# Designing an antibody against a KH domain-containing protein

The target is a KH domain-containing protein from unclassified Candidatus Hadarchaeia.

Target sequence: MIALVVRRGEIRFAVGRGGKVVRALERRFQAKIRIVEEGTETRKLAQDLLTPAKLLGVNVLYAGGKKEYRVRVPHSHLKRLPASINGIQIVLAKLTNKNIKLAFE

Starting antibody Fv, with heavy (H:) and light (L:) chains each numbered sequentially: VH: QVQLKESGPGLVQPSQTLSLTCTVSGFSGREYGDNWVRQATGRGLEWMGGVSYRGSTSYNSALKSRLTITRDTSKSQVFLKMHSLQSEDTATYYCARKDYGSDENGEEKEAWGQGTTVTVSS VL: DIQMTQSPASLSASLGETVTIECRASEDIYDYLAWYQQKPGKSPQLLIYNAKDLLTGVPSRFSGSGSGTQYSLKINSLQSEDVASYFCQHQLPPPRTFGGGTKLELK

Folding the sequences together gives this model.
Amino acid sequence: MIALVVRRGEIRFAVGRGGKVVRALERRFQAKIRIVEEGTETRKLAQDLLTPAKLLGVNVLYAGGKKEYRVRVPHSHLKRLPASINGIQIVLAKLTNKNIKLAFE
Amino acid sequence: QVQLKESGPGLVQPSQTLSLTCTVSGFSGREYGDNWVRQATGRGLEWMGGVSYRGSTSYNSALKSRLTITRDTSKSQVFLKMHSLQSEDTATYYCARKDYGSDENGEEKEAWGQGTTVTVSS
Amino acid sequence: DIQMTQSPASLSASLGETVTIECRASEDIYDYLAWYQQKPGKSPQLLIYNAKDLLTGVPSRFSGSGSGTQYSLKINSLQSEDVASYFCQHQLPPPRTFGGGTKLELK
Repeated sequence: MIALVVRRGEIRFAVGRGGKVVRALERRFQAKIRIVEEGTETRKLAQDLLTPAKLLGVNVLYAGGKKEYRVRVPHSHLKRLPASINGIQIVLAKLTNKNIKLAFE
Repeated sequence: QVQLKESGPGLVQPSQTLSLTCTVSGFSGREYGDNWVRQATGRGLEWMGGVSYRGSTSYNSALKSRLTITRDTSKSQVFLKMHSLQSEDTATYYCARKDYGSDENGEEKEAWGQGTTVTVSS
Repeated sequence: DIQMTQSPASLSASLGETVTIECRASEDIYDYLAWYQQKPGKSPQLLIYNAKDLLTGVPSRFSGSGSGTQYSLKINSLQSEDVASYFCQHQLPPPRTFGGGTKLELK
């Protein structure tokens, strides 16, 4: 999974008419691409990167004195994830600068 | 401070239906999931099934055809019903609750009951 | 369904020794692994989640390691209170199967 960060209000330019630009990028890089706006908060980023899987919520846990942001997904939605568990966690962690873990309920 | 206690019959006959109750006391007000786990004497742990705080159920595929888990949230109780008991169902039965944490001061928390022993004999 | 294979089934060690218990999953579980301790006559207790994260109050001589399909629980400087059975369990969507267990005894 690759996340492309654009300025606020510029998503339509990165997606292109009918999604042409994003589909061309996906073909070129052979990867799922998600377009996100800079400054987007953690909960919205999580939902955007999980779609079509559903976000149930984002909870915080302390593990070894460090925060873990637990991104909760219905257990039946594992196969709806648009990329691997690790791929989504890595991208979301980089975008938010947070320790991200998916949880299946 | 969450406490769980299993209750039910200690002795049942083959082919009968097992009914167990898990009563939960002491409460954090957090989102949680409740599970049933059994252990035959001198054997390993077997996850049987569970129910989420939203009411979604899940079952061990080997037990699914004869196992039902329900709950009564007003009484803080979780129930296990298992049909067609055999001697292989002799075990200690545990309920356990997993707390999913919160935005403020969540910790990974899991509480287990002390278990109730069920013997299936003729 | 994901099968969890645990080894050894039993283990004897002396006080102060280091012991290692292995857990193998039939497919990648992405560090979604818990370790439980069950002392004789007691209910299981969670020690480790996310393969490597110790629960609050668990002694630092316990550690988890591994990735993919292969995971380990390590006990450094074995103490008498560590005599127990140890179980791994995957934490992906149900069924959340346990490993067969490892019974740890003192020599």

All structures and binding effects described here are computed predictions rather than measurements.

## Mutant 1

What happens with H:Ser56 to Arg and L:Asn50 to Arg?

Prediction: The pair strongly destabilizes the complex, so the starting antibody remains the working design. H:Ser56 only grazes target His75, whereas L:Asn50 hydrogen-bonds to target Glu68 and rests against Lys101. The mutant cannot be placed reliably, and the two effects cannot be separated.

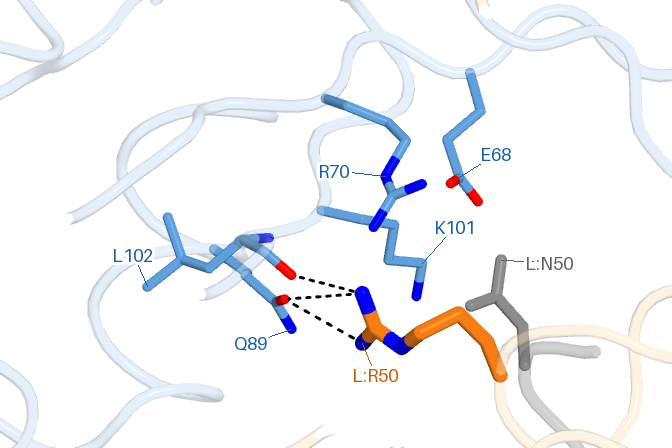
L:Asn50 to Arg near target Glu68 and Lys101, with the old side chain gray, the new one orange and target residues blue. These views use one predicted model apiece and draw its polar contacts as dashes; some don't hold up in repeat predictions, and the text doesn't count them.

## Mutant 2

What do H:Arg54 to Tyr and L:Pro94 to Gln do?

Prediction: Stability is essentially unchanged, and neither is kept. The original residues touch target Leu56 and His75, respectively. The mutant docks differently, with its tyrosine against target Phe29 and its glutamine hydrogen-bonded to target Gln30.

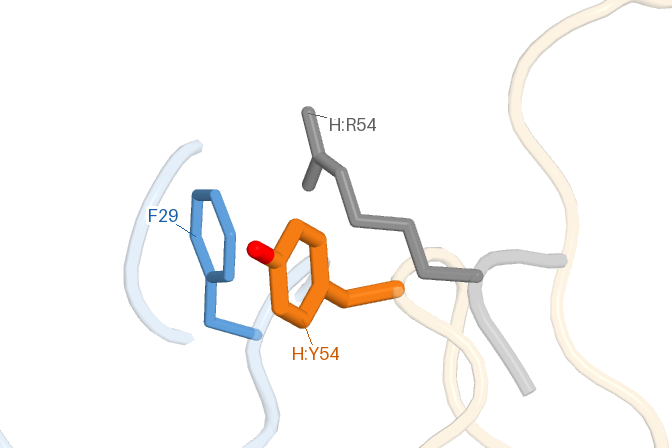
H:Arg54 to Tyr beside target Phe29, with the old binder overlaid on the new pose.

## Mutant 3

What about L:Asn50 to Arg alone?

Prediction: It destabilizes the complex and is dropped. No dependable binding arrangement emerges. Arginine could in principle pair with target Glu68, but may be too long for the asparagine's place, or be repelled by target Lys101.

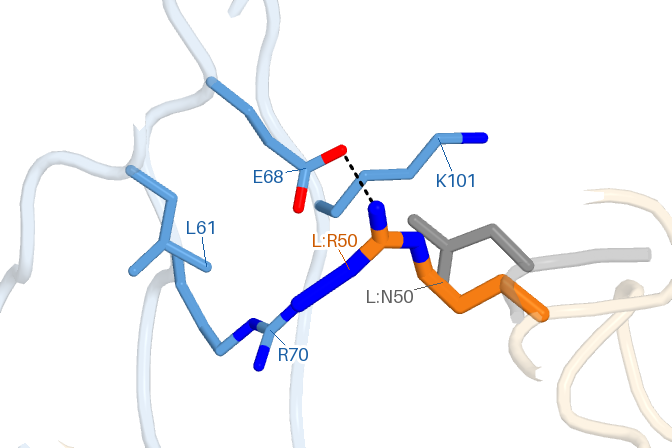
L:Asn50 to Arg with target Glu68, Arg70 and Lys101.

## Mutant 4

How do L:Tyr32 to Leu and L:Leu92 to Val fare?

Prediction: The complex is greatly destabilized. L:Tyr32 lies against target Ile85, Lys101, Leu102 and Phe104, hydrogen-bonding to Gln89 and the Leu102 backbone. L:Leu92 also meets Phe104. The mutant's placement is uncertain, but smaller side chains and the missing hydroxyl probably leave this patch poorly matched.

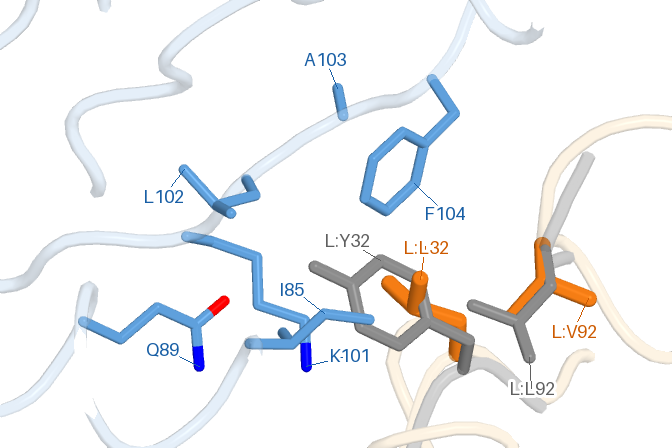
L:Tyr32 to Leu and L:Leu92 to Val, overlaid on the earlier pose near target Ile85 and Phe104.

## Mutant 5

What follows from H:Glu108 to Asp with L:Tyr30 to Val?

Prediction: Together they destabilize the complex. H:Glu108 forms a salt bridge with target Arg70, while L:Tyr30 covers target Ile85 and bonds through its backbone to Lys101. Either shorter side chain might fall out of reach, though no reliable pose is available to show it.

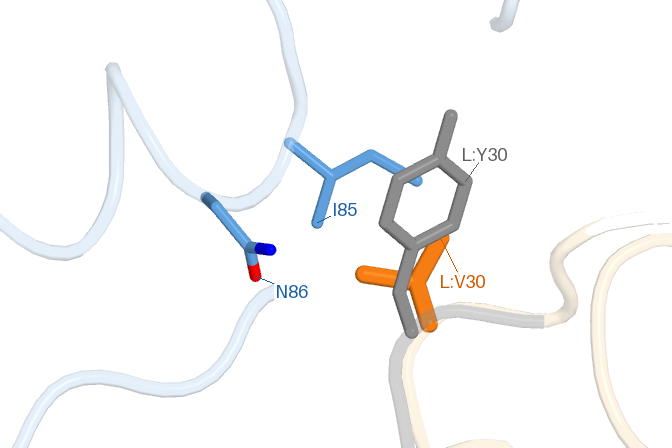
L:Tyr30 to Val, overlaid on the earlier pose beside target Ile85 and Asn86.

## Mutant 6

What is the effect of H:Ser102 to Asn plus L:Pro93 to Val?

Prediction: The pair strongly stabilizes the complex, and both enter the working design. Position H:102 gives up a faint contact with target Asn59, and H:Gly101 loses its backbone hydrogen bond there. L:Val93 retains proline's contacts with target His75 and Phe104, but not Leu78. These losses do not explain the gain, and neither replacement can be credited alone.

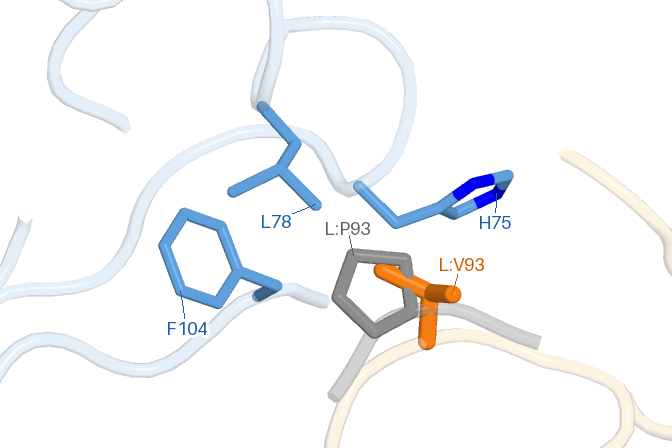
L:Pro93 to Val with target His75, Leu78 and Phe104.

## Mutant 7

How does the complex respond to H:Glu31 to Asp?

Prediction: It is destabilized, so glutamate stays. Both acids form a salt bridge with target Arg72, but the shorter aspartate also presses against it, and H:Tyr100 moves from Arg72 to target Arg70. That rearrangement may be the cost.

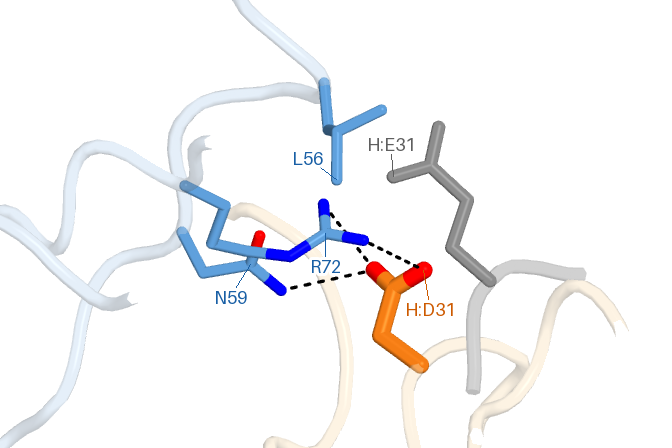
H:Glu31 to Asp near target Asn59 and Arg72.

## Mutant 8

What does H:Ser52 to Arg do?

Prediction: This replacement stabilizes the complex and is carried forward. In CDR-H2, serine scarcely reaches target Glu105, while arginine lies against it. A long, positive side chain plausibly suits this acidic residue, outweighing the lost contact between H:Arg54 and target Leu56.

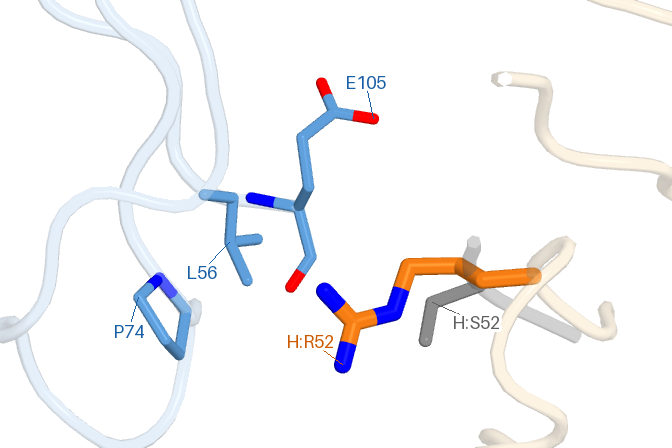
H:Ser52 to Arg with target Leu56, Pro74 and Glu105.

## Mutant 9

How does H:Glu107 to Tyr fare?

Prediction: It destabilizes the complex and is set aside. Either side chain at this CDR-H3 position rests on target Tyr62. The ring finds no new partner, and H:Tyr100 loses contact with target Asn59, which may account for the decline.

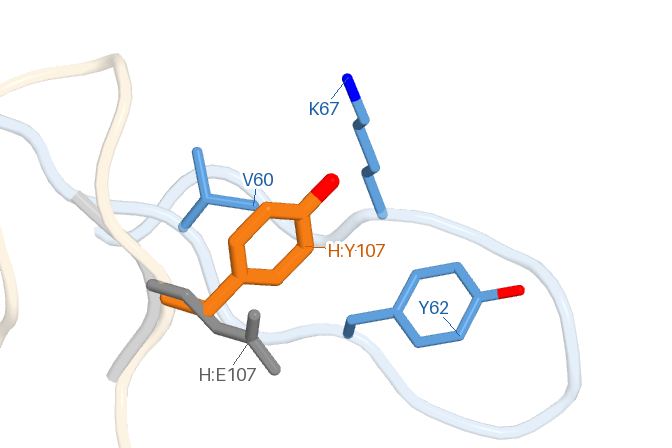
H:Glu107 to Tyr near target Val60, Tyr62 and Lys67.

## Mutant 10

What happens with L:Tyr32 to Glu?

Prediction: The complex is severely destabilized, with no trustworthy pose. Glutamate probably cannot reproduce the ring's packing against target Ile85, Leu102 and Phe104. Burying a charge there is likely costly, even with target Lys101 nearby.

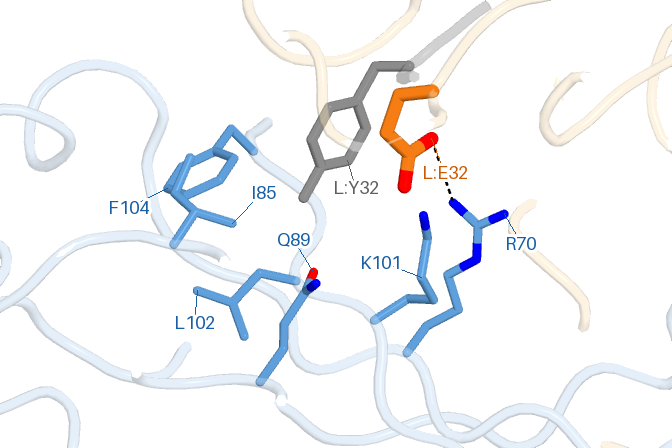
L:Tyr32 to Glu with target Ile85, Lys101, Leu102 and Phe104.

## Mutant 11

What if H:Glu107 to Tyr accompanies L:Leu55 to Met?

Prediction: The combination stabilizes the complex and becomes the working design. H:Tyr107 now reaches target Val60 and Lys67 as well as Tyr62, and L:Met55 settles on target Ala63, which leucine only brushes. L:Asp53 gains a salt bridge to target Lys66, and L:Thr56 takes over from L:Leu54 in bonding to the target Gly64 backbone. Since the tyrosine alone is unfavorable, methionine seems to make the difference, either by itself or in partnership.

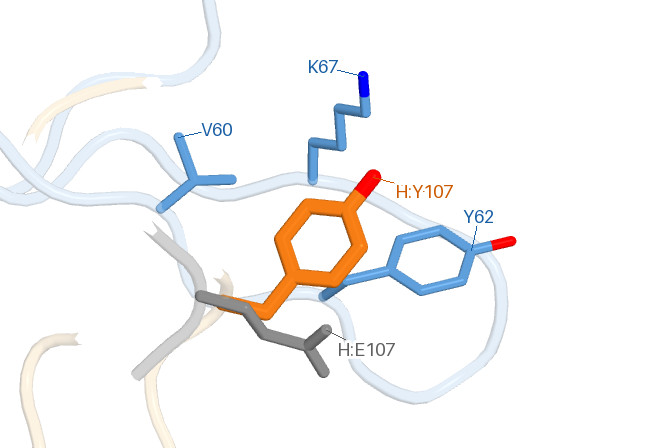
H:Glu107 to Tyr alongside target Val60, Tyr62 and Lys67.

## Mutant 12

What comes of H:Asp103 to Glu?

Prediction: The longer acid destabilizes the complex. Both residues merely skim the target strand around Val58 and Val60. The harm looks indirect: H:Tyr107 loses its packing with target Val60, as does H:Glu108 with target Leu61 and Arg70.

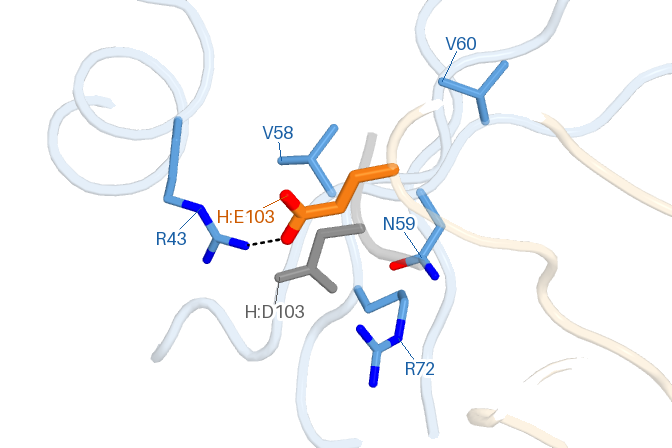
H:Asp103 to Glu near target Val58, Asn59 and Val60.

## Mutant 13

What do H:Lys98 to Arg and H:Tyr107 to Pro do together?

Prediction: They sharply destabilize the complex. Lysine's salt bridge to target Glu105 disappears, and proline keeps only a trace of tyrosine's contact with target Tyr62. The antibody shifts, and H:Tyr100 loses its hydrogen bond to Glu105. Either replacement could be disturbing CDR-H3.

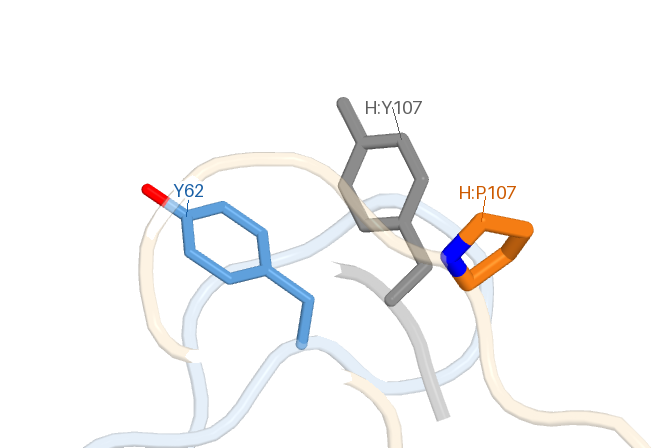
H:Tyr107 to Pro beside target Tyr62, with the old binder overlaid on the new pose.

## Mutant 14

How about L:Tyr49 to Asp with L:Leu54 to Ile?

Prediction: A large destabilization results, and the pose shifts. The framework tyrosine covers target Leu61 and Ala63, whereas aspartate only grazes target Arg70. Position L:54 loses its already faint contacts. Uncovering the nonpolar patch is a plausible cause, though it is not isolated here.

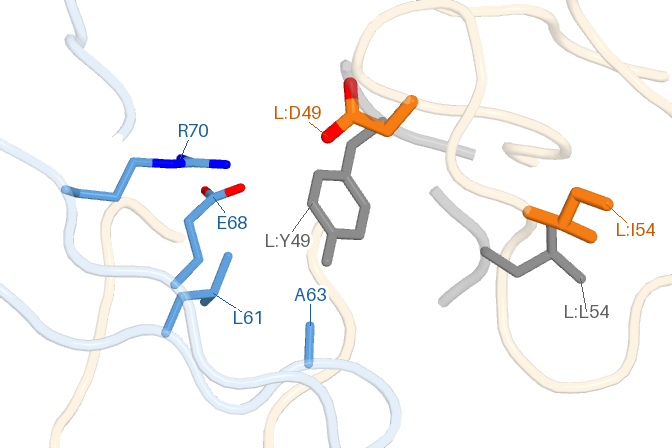
L:Tyr49 to Asp and L:Leu54 to Ile with target Leu61, Ala63 and Arg70.

## Mutant 15

What follows from H:Glu31 to Ile and H:Asp103 to Ile?

Prediction: The two destabilize the complex. H:Ile31 touches target Asn59 and Arg72 but cannot keep the salt bridge, and H:Tyr100 loses contact with both. H:Ile103 gains a backbone hydrogen bond with target Val60, and H:Gly106 one with target Tyr62, apparently too little to compensate.

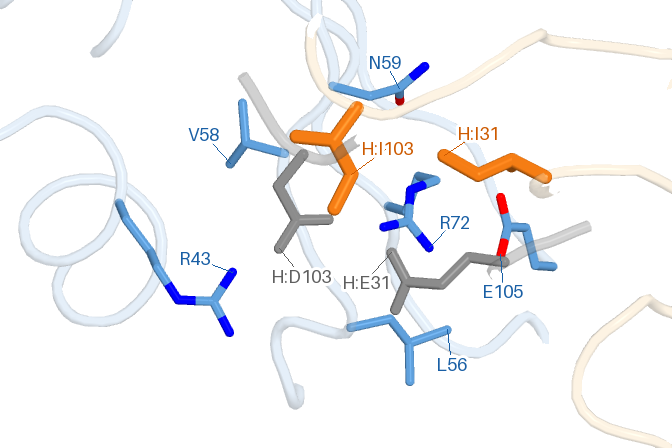
H:Glu31 to Ile and H:Asp103 to Ile near target Val58, Asn59 and Arg72.

## Mutant 16

How do H:Tyr100 to Asn and L:Asn50 to Lys affect the complex?

Prediction: They destabilize it greatly. H:Tyr100 spans target Asn59, Arg72 and Glu105, hydrogen-bonding to the last, while its smaller replacement hardly reaches the surface. L:Lys50 turns a hydrogen bond with target Glu68 into a salt bridge, but the antibody shifts and H:Glu108 loses its bonds to target Asn59 and Val60. New charge pairing seems unable to offset a poorer fit.

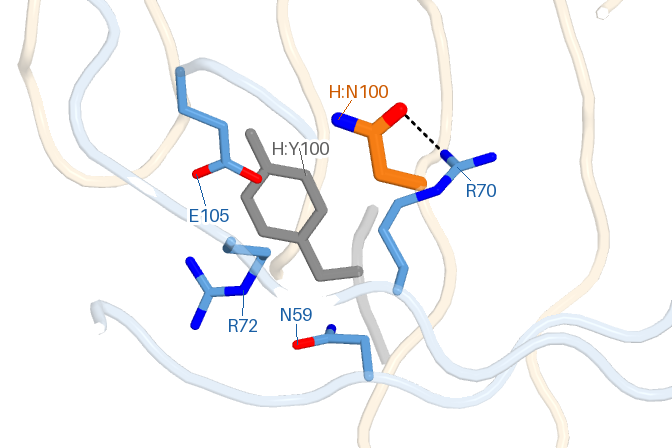
H:Tyr100 to Asn with target Asn59, Arg70, Arg72 and Glu105.

## Mutant 17

What happens with H:Glu108 to Trp and L:Asp31 to Asn?

Prediction: The complex is destabilized, and neither is kept. Tryptophan lies on target Leu61 and Ala63 but forfeits glutamate's salt bridge to Arg70 and hydrogen bonds to Asn59 and Val60. Position L:31 stays in marginal contact with target Lys101, so the lost polar bonds are the likelier cause.

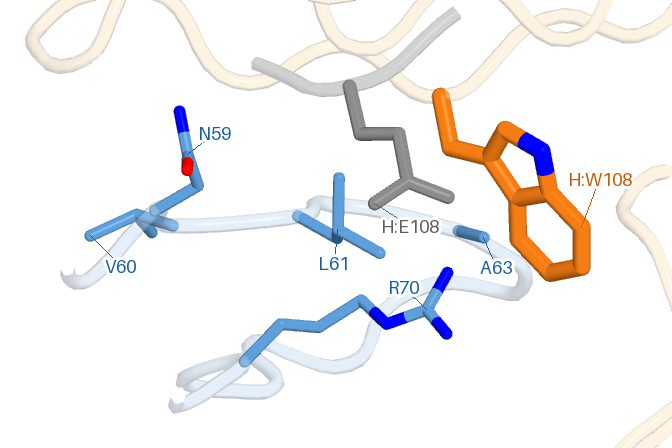
H:Glu108 to Trp near target Asn59, Leu61, Ala63 and Arg70.

## What does this target want from a binder?

The best design is mutant 11, predicted to form a much more stable complex than the starting antibody. It carries H:Ser52 to Arg, H:Ser102 to Asn, H:Glu107 to Tyr, L:Leu55 to Met and L:Pro93 to Val.

Final sequence: VH: QVQLKESGPGLVQPSQTLSLTCTVSGFSGREYGDNWVRQATGRGLEWMGGVRYRGSTSYNSALKSRLTITRDTSKSQVFLKMHSLQSEDTATYYCARKDYGNDENGYEKEAWGQGTTVTVSS VL: DIQMTQSPASLSASLGETVTIECRASEDIYDYLAWYQQKPGKSPQLLIYNAKDLMTGVPSRFSGSGSGTQYSLKINSLQSEDVASYFCQHQLVPPRTFGGGTKLELK

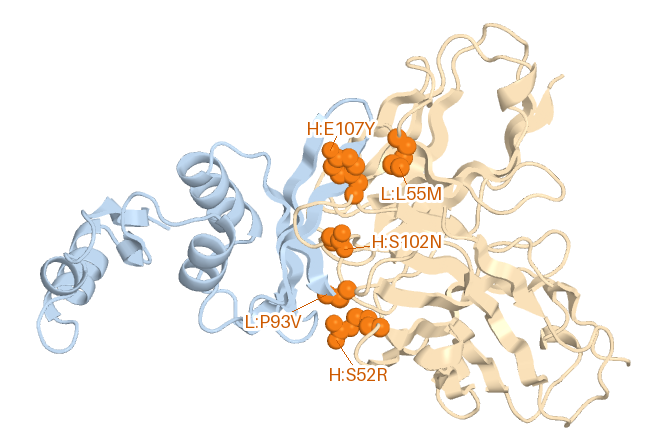
The final complex, with the target pale blue, the binder pale orange and side chains that differ from the start as orange spheres.

The predictions favor aromatic and nonpolar cover from the light chain. L:Tyr32 occupies the target patch of Ile85, Leu102 and Phe104, with L:Leu92 and L:Val93 also meeting Phe104. L:Tyr49 covers target Leu61 and shares Ala63 with L:Met55. Beside target Glu68, the compact, neutral L:Asn50 is preferred.

On the heavy chain, they favor complementary charges with enough reach: H:Glu31 for target Arg72, H:Glu108 for target Arg70, and H:Arg52 and H:Lys98 around target Glu105. H:Tyr100 adds a broad ring and a hydrogen bond, while H:Tyr107 is favored only in the company of L:Met55.

The predictions argue against shortening those glutamates or making them nonpolar, removing the central tyrosine rings, lengthening H:Asp103, or placing a long positive side chain at L:50. Several of these warnings rest on paired replacements, so they are less certain for any single position.